# Designing a minibinder for a DUF370 protein

How can a small helical protein cover oily side chains while accommodating the charges around them? This site on a DUF370 domain-containing protein from Leptotrichiaceae poses that problem, with hydrophobic strands beside helices bearing aromatic rings, lysines and aspartates.

Target sequence: MYIYIENNNFIPLKDIILIIEHSDFVKDKKNRDYLNKYRKKIIDLSRKEPRTIIMTNEFIYISSYTNRALKMRAEEMENLKNL

Starting binder, 66 residues: DDDFSSDAKPSVDFAQVVVNLLRTSKMSPEEKRRVARKAMEIFKDDPNAAEVFSILMPFLQELDDD

This is the structural model for those sequences.
């Protein structure tokens, strides 16, 4: 079961660890240092304004969709899985 | 990219970021537990799994102190 992020990118729902606002992520220097250290793990899908970071086991995705919108997609897909 | 040393521990660094984010977030304790347990499951076979767990387990215990 997959969720749509942005730019025809789909992530397996099971691989998602955390969905968080981009602004909350970048407030902390340790988090910014992580992004700089592991640039190869970053898949930036935002075209205009980064709003949400999606943390998975292999990659960190950056999306211009809001945190609320992406969390609602994940919850809706999880509910369909249970049906 | 040759800036990685043999001492690089991406999973440990990732776990520290996750705990830091959860400590400052307004997520419910149940959601925080789910995130931490998910991270532990994903990294259970990682070469540095013991260090990852040493970061995530104290956070889980903190949530359970109620």
């Amino acid at each position: 079961m997959y969720i749509y992020i942005e730019n025809n990118n789909f992530i397996p729902l099971k691989d998602i660890i955390l969905i968080i606002e981009h602004s909350d992520f970048v407030k902390d220097k340790k988090n910014r240092d992580y992004l700089n250290k592991y640039r190869k793990k970053i898949i930036d899908l935002s075209r205009k304004e980064p709003r949400t970071i999606i943390m998975t086991n292999e990659f960190i995705y950056i999306s211009s969709y809001t945190n609320r919108a992406l969390k609602m997609r994940a919850e809706e897909m999880e509910n369909l899985k249970n049906l | 990219d040759d800036d990685f040393s043999s001492d690089a521990k991406p999973s440990v660094d990732f776990a520290q970021v996750v705990v830091n984010l959860l400590r400052t977030s307004k997520m419910s304790p149940e959601e925080k537990r789910r995130v931490a347990r998910k991270a532990m499951e994903i990294f259970k076979d990682d070469p540095n799994a013991a260090e990852v767990f040493s970061i995530l387990m104290p956070f889980l215990q903190e949530l359970d102190d109620d």

All structures and outcomes here are computed, not measured. Each round makes substitutions in the best design so far and is compared with it; they carry forward only where stated. Residues belong to the binder unless marked as the target's.

## Round 1

Q: Leu21, in the first helix, touches target Leu18, Ile20 and Phe25; Glu30, in the second, has no steady partner. What do L21N and E30D do?

A: Predicted affinity is about the same. Asn21 loses target Leu18 but hydrogen-bonds to target Asn31, perhaps an even trade.

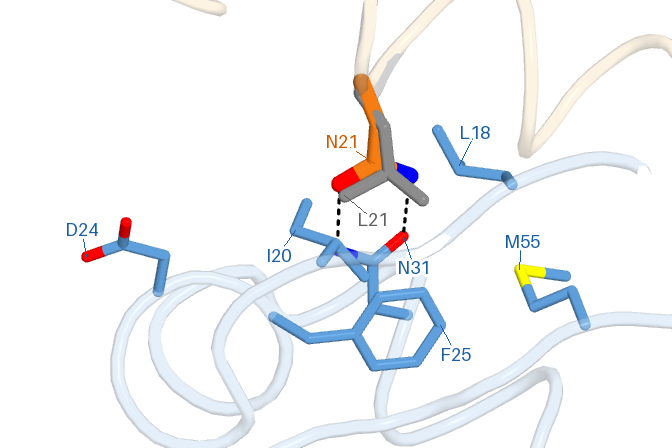
L21N (old side chain gray, new orange) with target Leu18, Ile20, Phe25 and Asn31 (blue). Here and below, any dashes link polar atoms that lie close in one sampled model; only those that persist from model to model count as bonds in the text.

## Round 2

Q: Asp1 grazes target Lys40, and first-helix Asn20 grazes target Asp28 and Asn31. What follows from D1H and N20E?

A: Predicted affinity hardly moves. Glu20 lies near the like charge of target Asp28; a new salt bridge between binder Glu31 and target Lys71 may compensate.

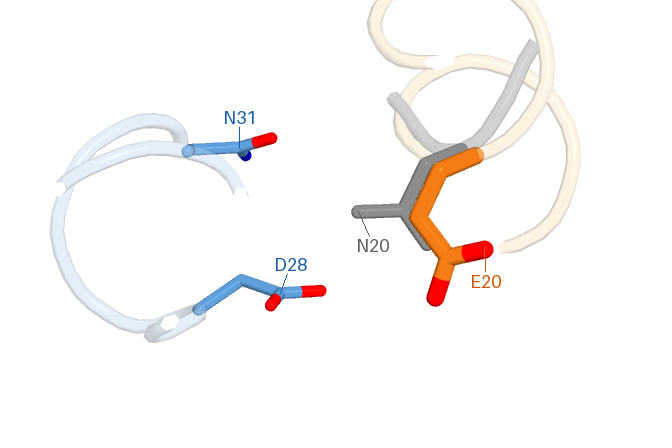
N20E with target Asp28 and Asn31.

## Round 3

Q: Loop residue Phe4 has no lasting contact, while first-helix Val17 rests on target Phe25 and Tyr34. How do F4S and V17L fare?

A: They leave predicted affinity similar. Leu17 adds target Asn31 and Met55, but binder Phe14 loses target Tyr34, possibly cancelling any gain.

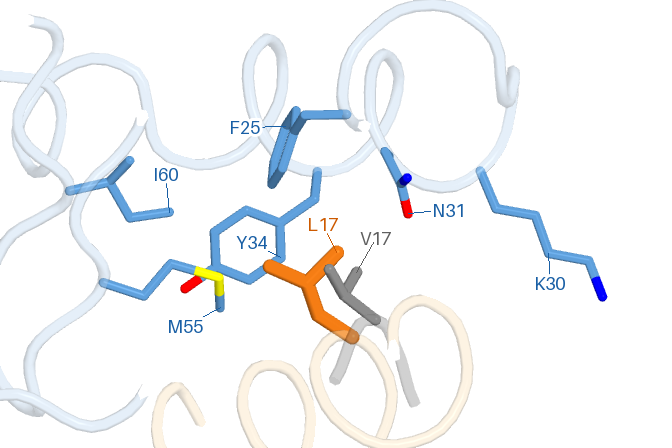
V17L with target Phe25, Asn31, Tyr34 and Met55.

## Round 4

Q: Second-helix Lys38 touches target Lys14 and Ile17, hydrogen-bonding to the former's backbone. Asp1 brushes target Lys40. What about D1Y and K38D?

A: Predicted affinity is lower. Neither new residue holds a contact. The likelier cause is Asp38, whose short, acidic side chain cannot donate lysine's hydrogen bond.

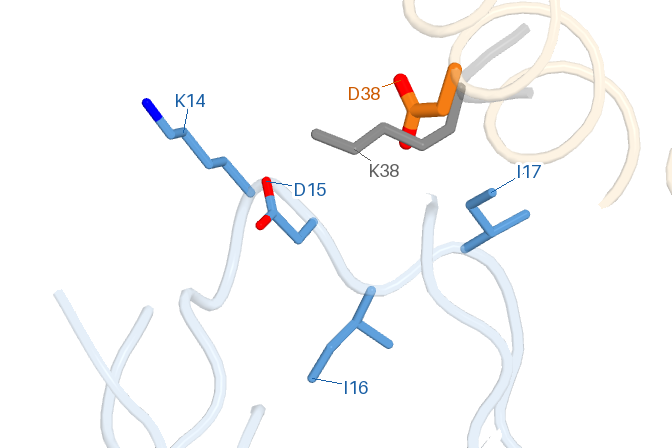
K38D with target Lys14, Asp15, Ile16 and Ile17.

## Round 5

Q: D1N and V17I change the residue grazing target Lys40 and the one against target Phe25 and Tyr34. What happens?

A: Predicted affinity stays level. Ile17 also reaches target Asn31, apparently a minor addition.

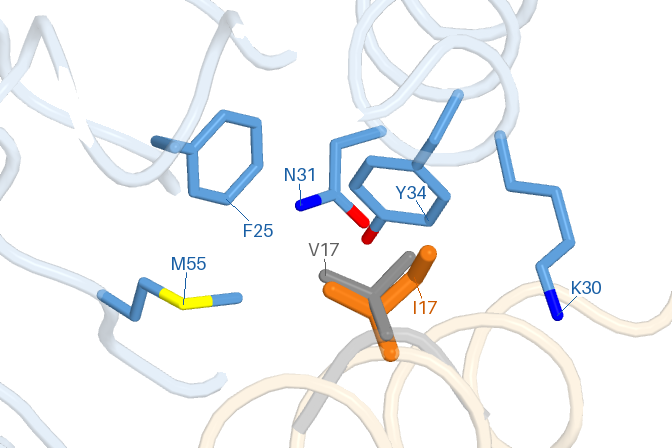
V17I with target Phe25, Asn31 and Tyr34.

## Round 6

Q: First-helix Phe14 meets target Ile17, Tyr34 and Met55; Leu21 meets target Leu18, Ile20 and Phe25. What comes of F14L and L21F?

A: Predicted affinity is higher, and both carry forward. Leu14 keeps target Ile17 and Met55, while Phe21 lies against target Ile20, Asp24 and Phe25. Binder Phe43 now reaches target Ile17 and Asn57. Pairing aromatic rings may help, though neither substitution is tested alone.

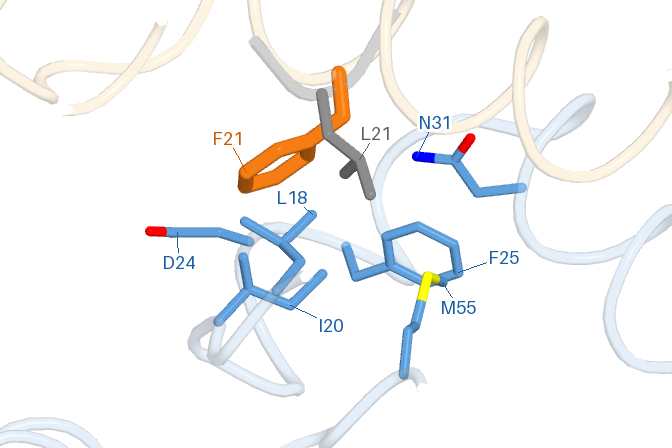
L21F with target Leu18, Ile20, Asp24 and Phe25.

## Round 7

Q: Phe21 covers target Ile20, Asp24 and Phe25, and loop residue Met27 touches target Leu18. What do F21K and M27L do?

A: Predicted affinity is much lower. Lys21 forms a salt bridge with target Asp24 and touches target Leu18, but leaves target Ile20 and Phe25. Leu27 disengages. The charge pair probably cannot repay the lost hydrophobic packing.

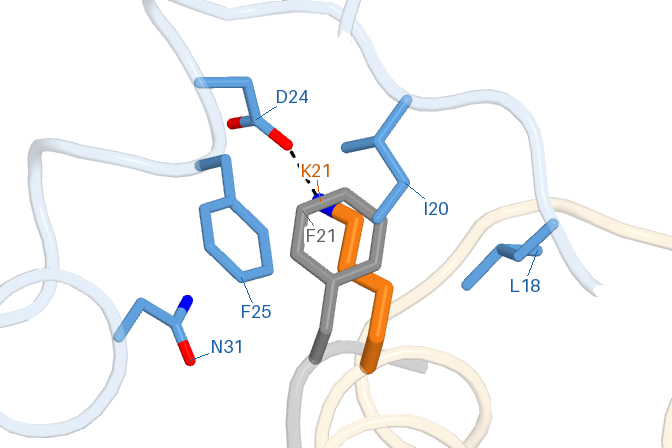
F21K with target Leu18, Ile20, Asp24 and Phe25.

## Round 8

Q: Loop residue Asp2 has no regular partner, and Asn20 now skims target Lys30. How do D2P and N20H fare?

A: They give higher predicted affinity and are kept. His20 nestles against target Asp28 and Lys30, hydrogen-bonding to the aspartate, and binder Val17 gains target Asn31. Pro2 makes no steady contact, so histidine is the likelier contributor.

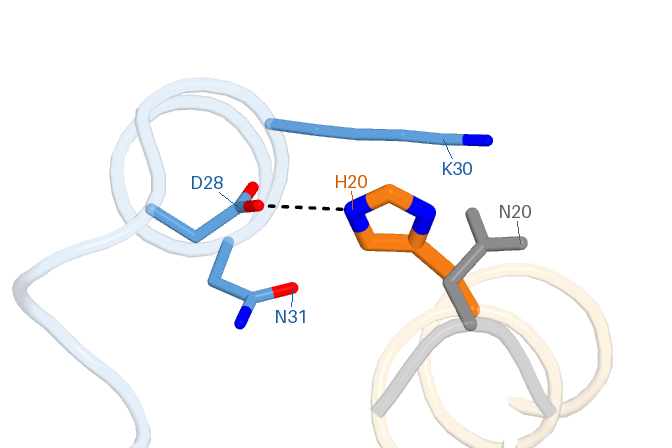
N20H with target Asp28, Lys30 and Asn31.

## Round 9

Q: Val17 touches target Phe25, Asn31 and Tyr34; second-helix Ile42 touches target Asp15, Ile17 and Asn57. What about V17I with I42V?

A: Predicted affinity is essentially unchanged. Binder Ile17 adds target Lys30 and Val42 releases target Asp15, perhaps both peripheral contacts.

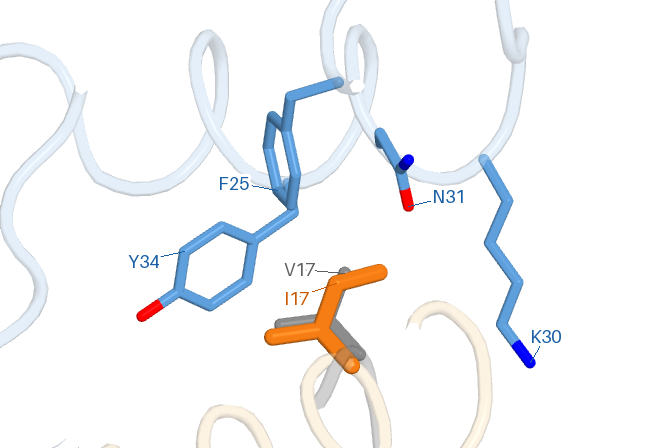
V17I with target Phe25, Lys30, Asn31 and Tyr34.

## Round 10

Q: Leu14 sits against target Ile17 and Tyr34; binder Phe21 against target Ile20, Asp24 and Phe25. What follows from L14Y and F21Y?

A: The pair has lower predicted affinity. Tyr14 hydrogen-bonds to the backbone of target Thr56, and Tyr21 trades target Asp24 for target Leu18. Binder Val17, Lys38 and Phe43 lose existing contacts, suggesting that the bulkier rings unsettle the fit.

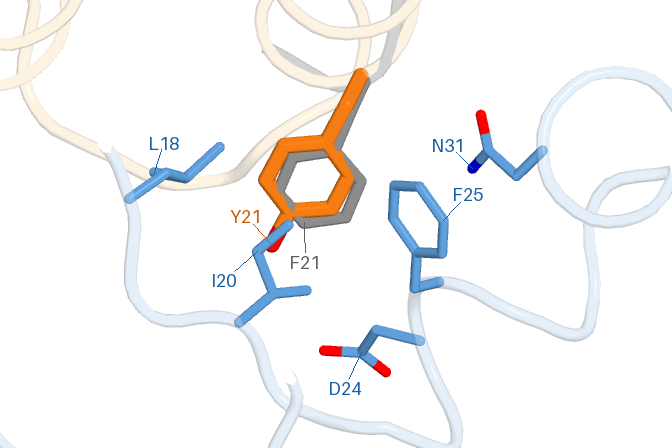
F21Y with target Leu18, Ile20, Asp24 and Phe25.

## Round 11

Q: In the first helix, Pro10 contacts target Tyr38 and Lys41, while Val18 contacts target Leu18. What do P10M and V18A do?

A: Little changes in predicted affinity. Met10 adds target Ile60 while Ala18 nearly loses target Leu18, so the effects may balance.

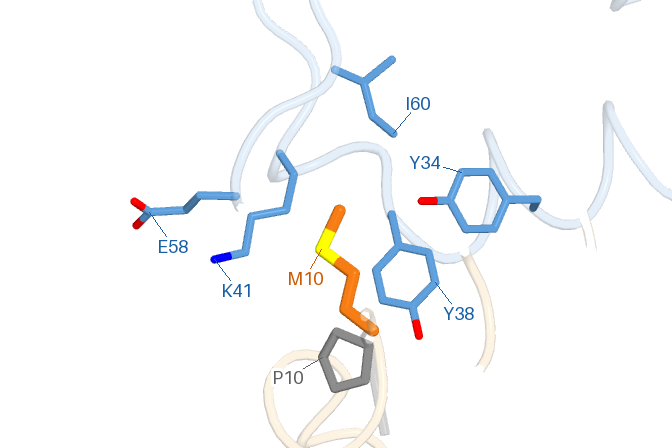
P10M with target Tyr38, Lys41 and Ile60.

## Round 12

Q: L14Q replaces the leucine on target Ile17 and Tyr34, and F21L the ring on target Ile20, Asp24 and Phe25. What results?

A: Predicted affinity is comparable. Leu21 touches only target Phe25 and Asn31. Gln14 may compensate by adding target Met55 and a hydrogen bond to the backbone of target Thr56.

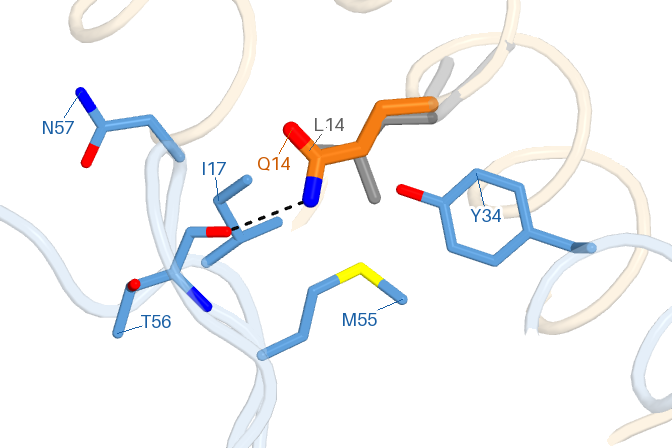
L14Q with target Ile17, Tyr34, Met55 and Thr56.

## Round 13

Q: Loop residue Ala8 grazes target Tyr38, and Leu14 touches target Ile17 and Tyr34. How do A8G and L14F fare?

A: Predicted affinity holds steady. Phe14 keeps both partners and adds target Met55. This hints that round 6 owed more to L21F than to F14L.

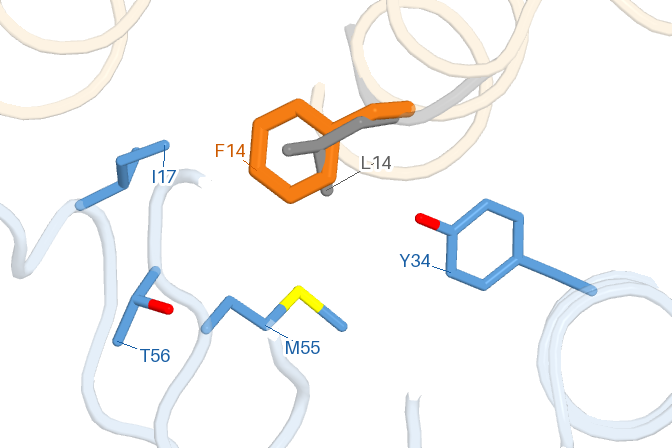
L14F with target Ile17, Tyr34 and Met55.

## Round 14

Q: Phe4 lightly brushes target Lys37, as Ala8 does target Tyr38. What comes of F4M and A8G?

A: There is no clear shift in predicted affinity. Neither new residue holds the target, suggesting these loop contacts matter little.

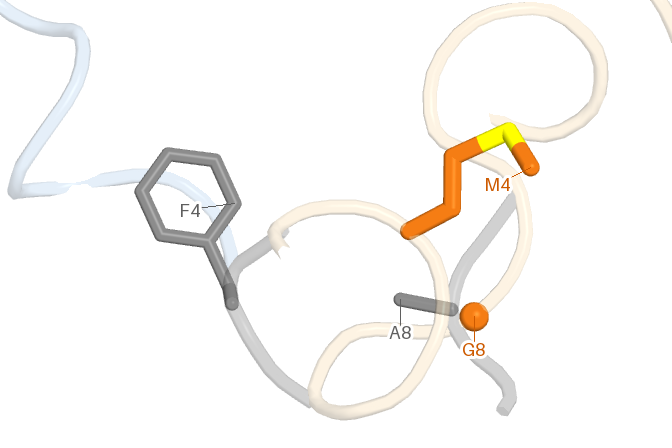
F4M and A8G, with the old binder overlaid on the new pose and no target residue near enough to draw.

## Round 15

Q: Phe4 skims target Lys37; His20 touches target Lys30 and hydrogen-bonds to target Asp28. What about F4Y and H20F?

A: Predicted affinity comes out lower. Tyr4 has no steady partner. Phe20 keeps histidine's neighbours but cannot form its hydrogen bond, a plausible cause alongside binder Phe21 losing target Phe25.

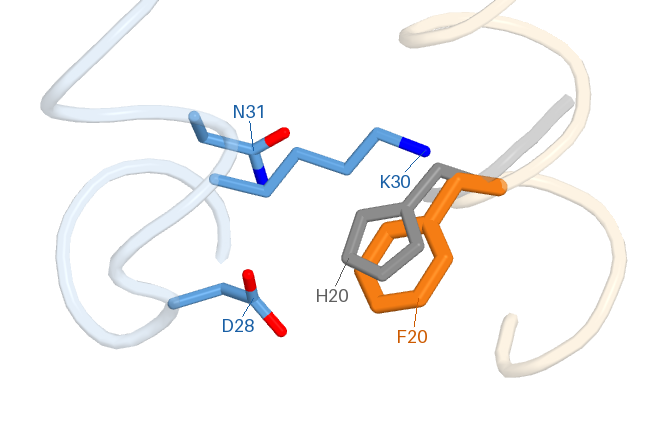
H20F with target Asp28, Lys30 and Asn31.

## Round 16

Q: Asp1 now has no lasting contact, and Ile42 meets target Asp15, Ile17 and Asn57. What do D1S and I42V do?

A: Predicted affinity is higher, and both are kept. Ser1 stays unengaged, Val42 retains target Ile17 and Asn57, and binder Leu14 gains target Met55. The contacts do not explain the gain, since similar shifts accompanied I42V in round 9 without benefit.

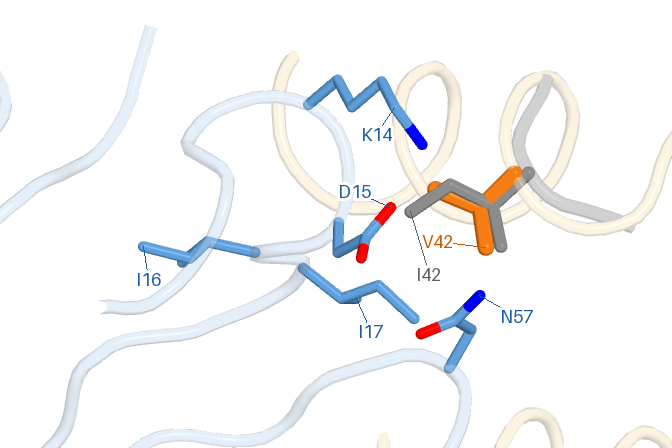
I42V with target Asp15, Ile17 and Asn57.

## Round 17

Q: First-helix Asp13 touches target Tyr34, hydrogen-bonds to target Tyr38 and forms a salt bridge with target Lys37. Val42 rests on target Ile17 and Asn57. What follows from D13E and V42P?

A: The result is far lower predicted affinity. Glu13 keeps both polar links but loses target Tyr34; Pro42 exchanges target Asn57 for target Asp15. Proline, lacking a backbone NH, may distort the second helix, although D13E could share the blame.

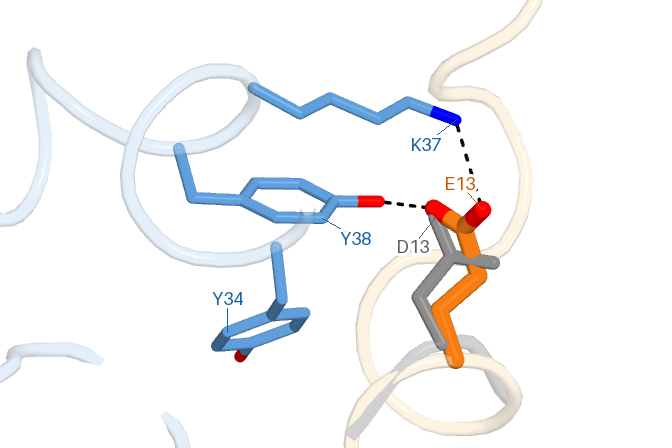
D13E with target Tyr34, Lys37 and Tyr38.

## Round 18

Q: Loop residue Lys9 grazes target Tyr38, and Val17 contacts target Phe25, Asn31 and Tyr34. How do K9R and V17I fare?

A: Predicted affinity is much the same. Arg9 remains marginal, and binder Ile17 again adds target Lys30 to no evident advantage.

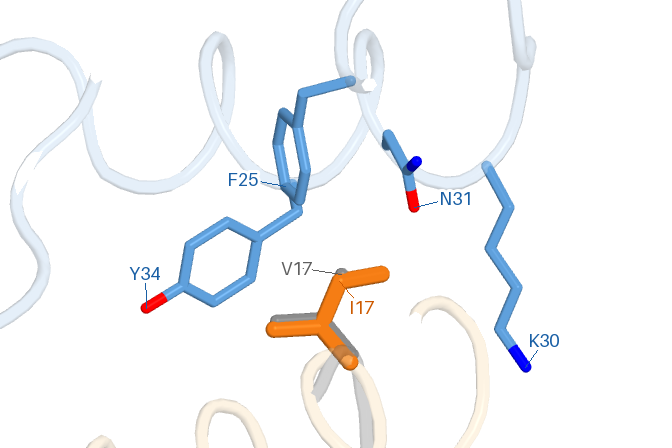
V17I with target Phe25, Lys30, Asn31 and Tyr34.

## Round 19

Q: In the second helix, Val35 touches target Leu18, while Val42 touches target Ile17 and Asn57. What comes of V35A and V42T?

A: Predicted affinity scarcely differs. Thr42, shaped like valine, keeps both partners. Ala35 almost loses contact, but binder Leu22 reaches target Leu18, possibly filling in.

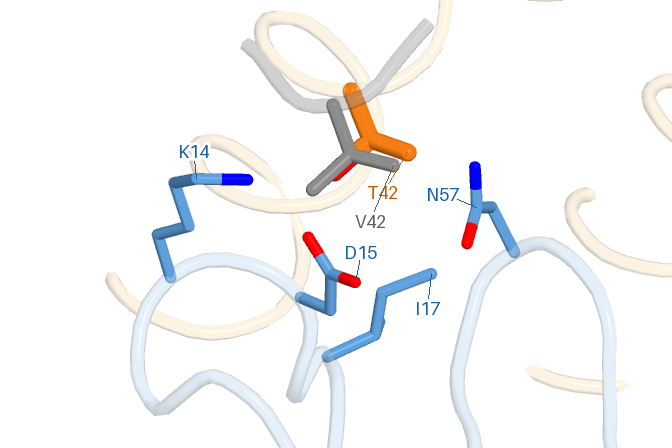
V42T with target Ile17 and Asn57.

## The resulting design

The overall best comes from round 16 and carries D1S, D2P, F14L, N20H, L21F and I42V. Its predicted affinity is much higher than the starting binder's, and its interface is modelled with confidence.

Final sequence: SPDFSSDAKPSVDLAQVVVHFLRTSKMSPEEKRRVARKAMEVFKDDPNAAEVFSILMPFLQELDDD

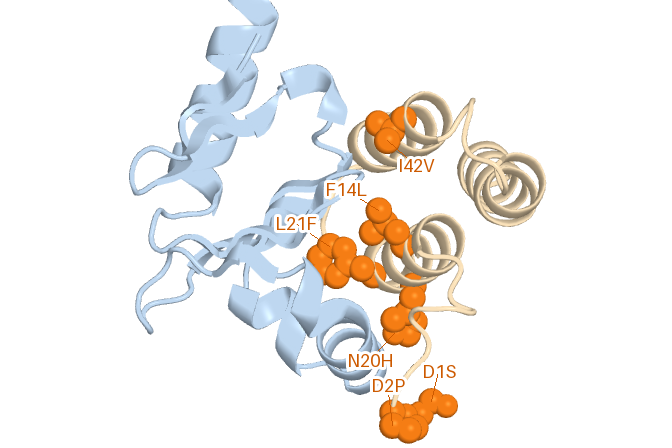
The final complex, target pale blue and binder pale orange, with side chains that differ from the start as orange spheres.

## What this target wants

On the first helix, the predictions favor phenylalanine at position 21, against target Ile20 and Phe25, and histidine at 20, hydrogen-bonding to target Asp28. Position 17 accepts valine, leucine or isoleucine; position 14 accepts leucine, phenylalanine or, alongside Leu21, glutamine. Pro10 and Asp13 engage target Tyr38, with the aspartate also pairing with target Lys37.

Further along, the predictions favor Lys38 bonding to the backbone of target Lys14, and hydrophobic cover for target Ile17 and Leu18 from binder Met27, Val35, Val42 and Phe43. Threonine also fits at 42.

They argue against lysine at 21, aspartate at 38, phenylalanine at 20, proline at 42, and tyrosines at both 14 and 21. Because every substitution came with another, these individual preferences remain inferences.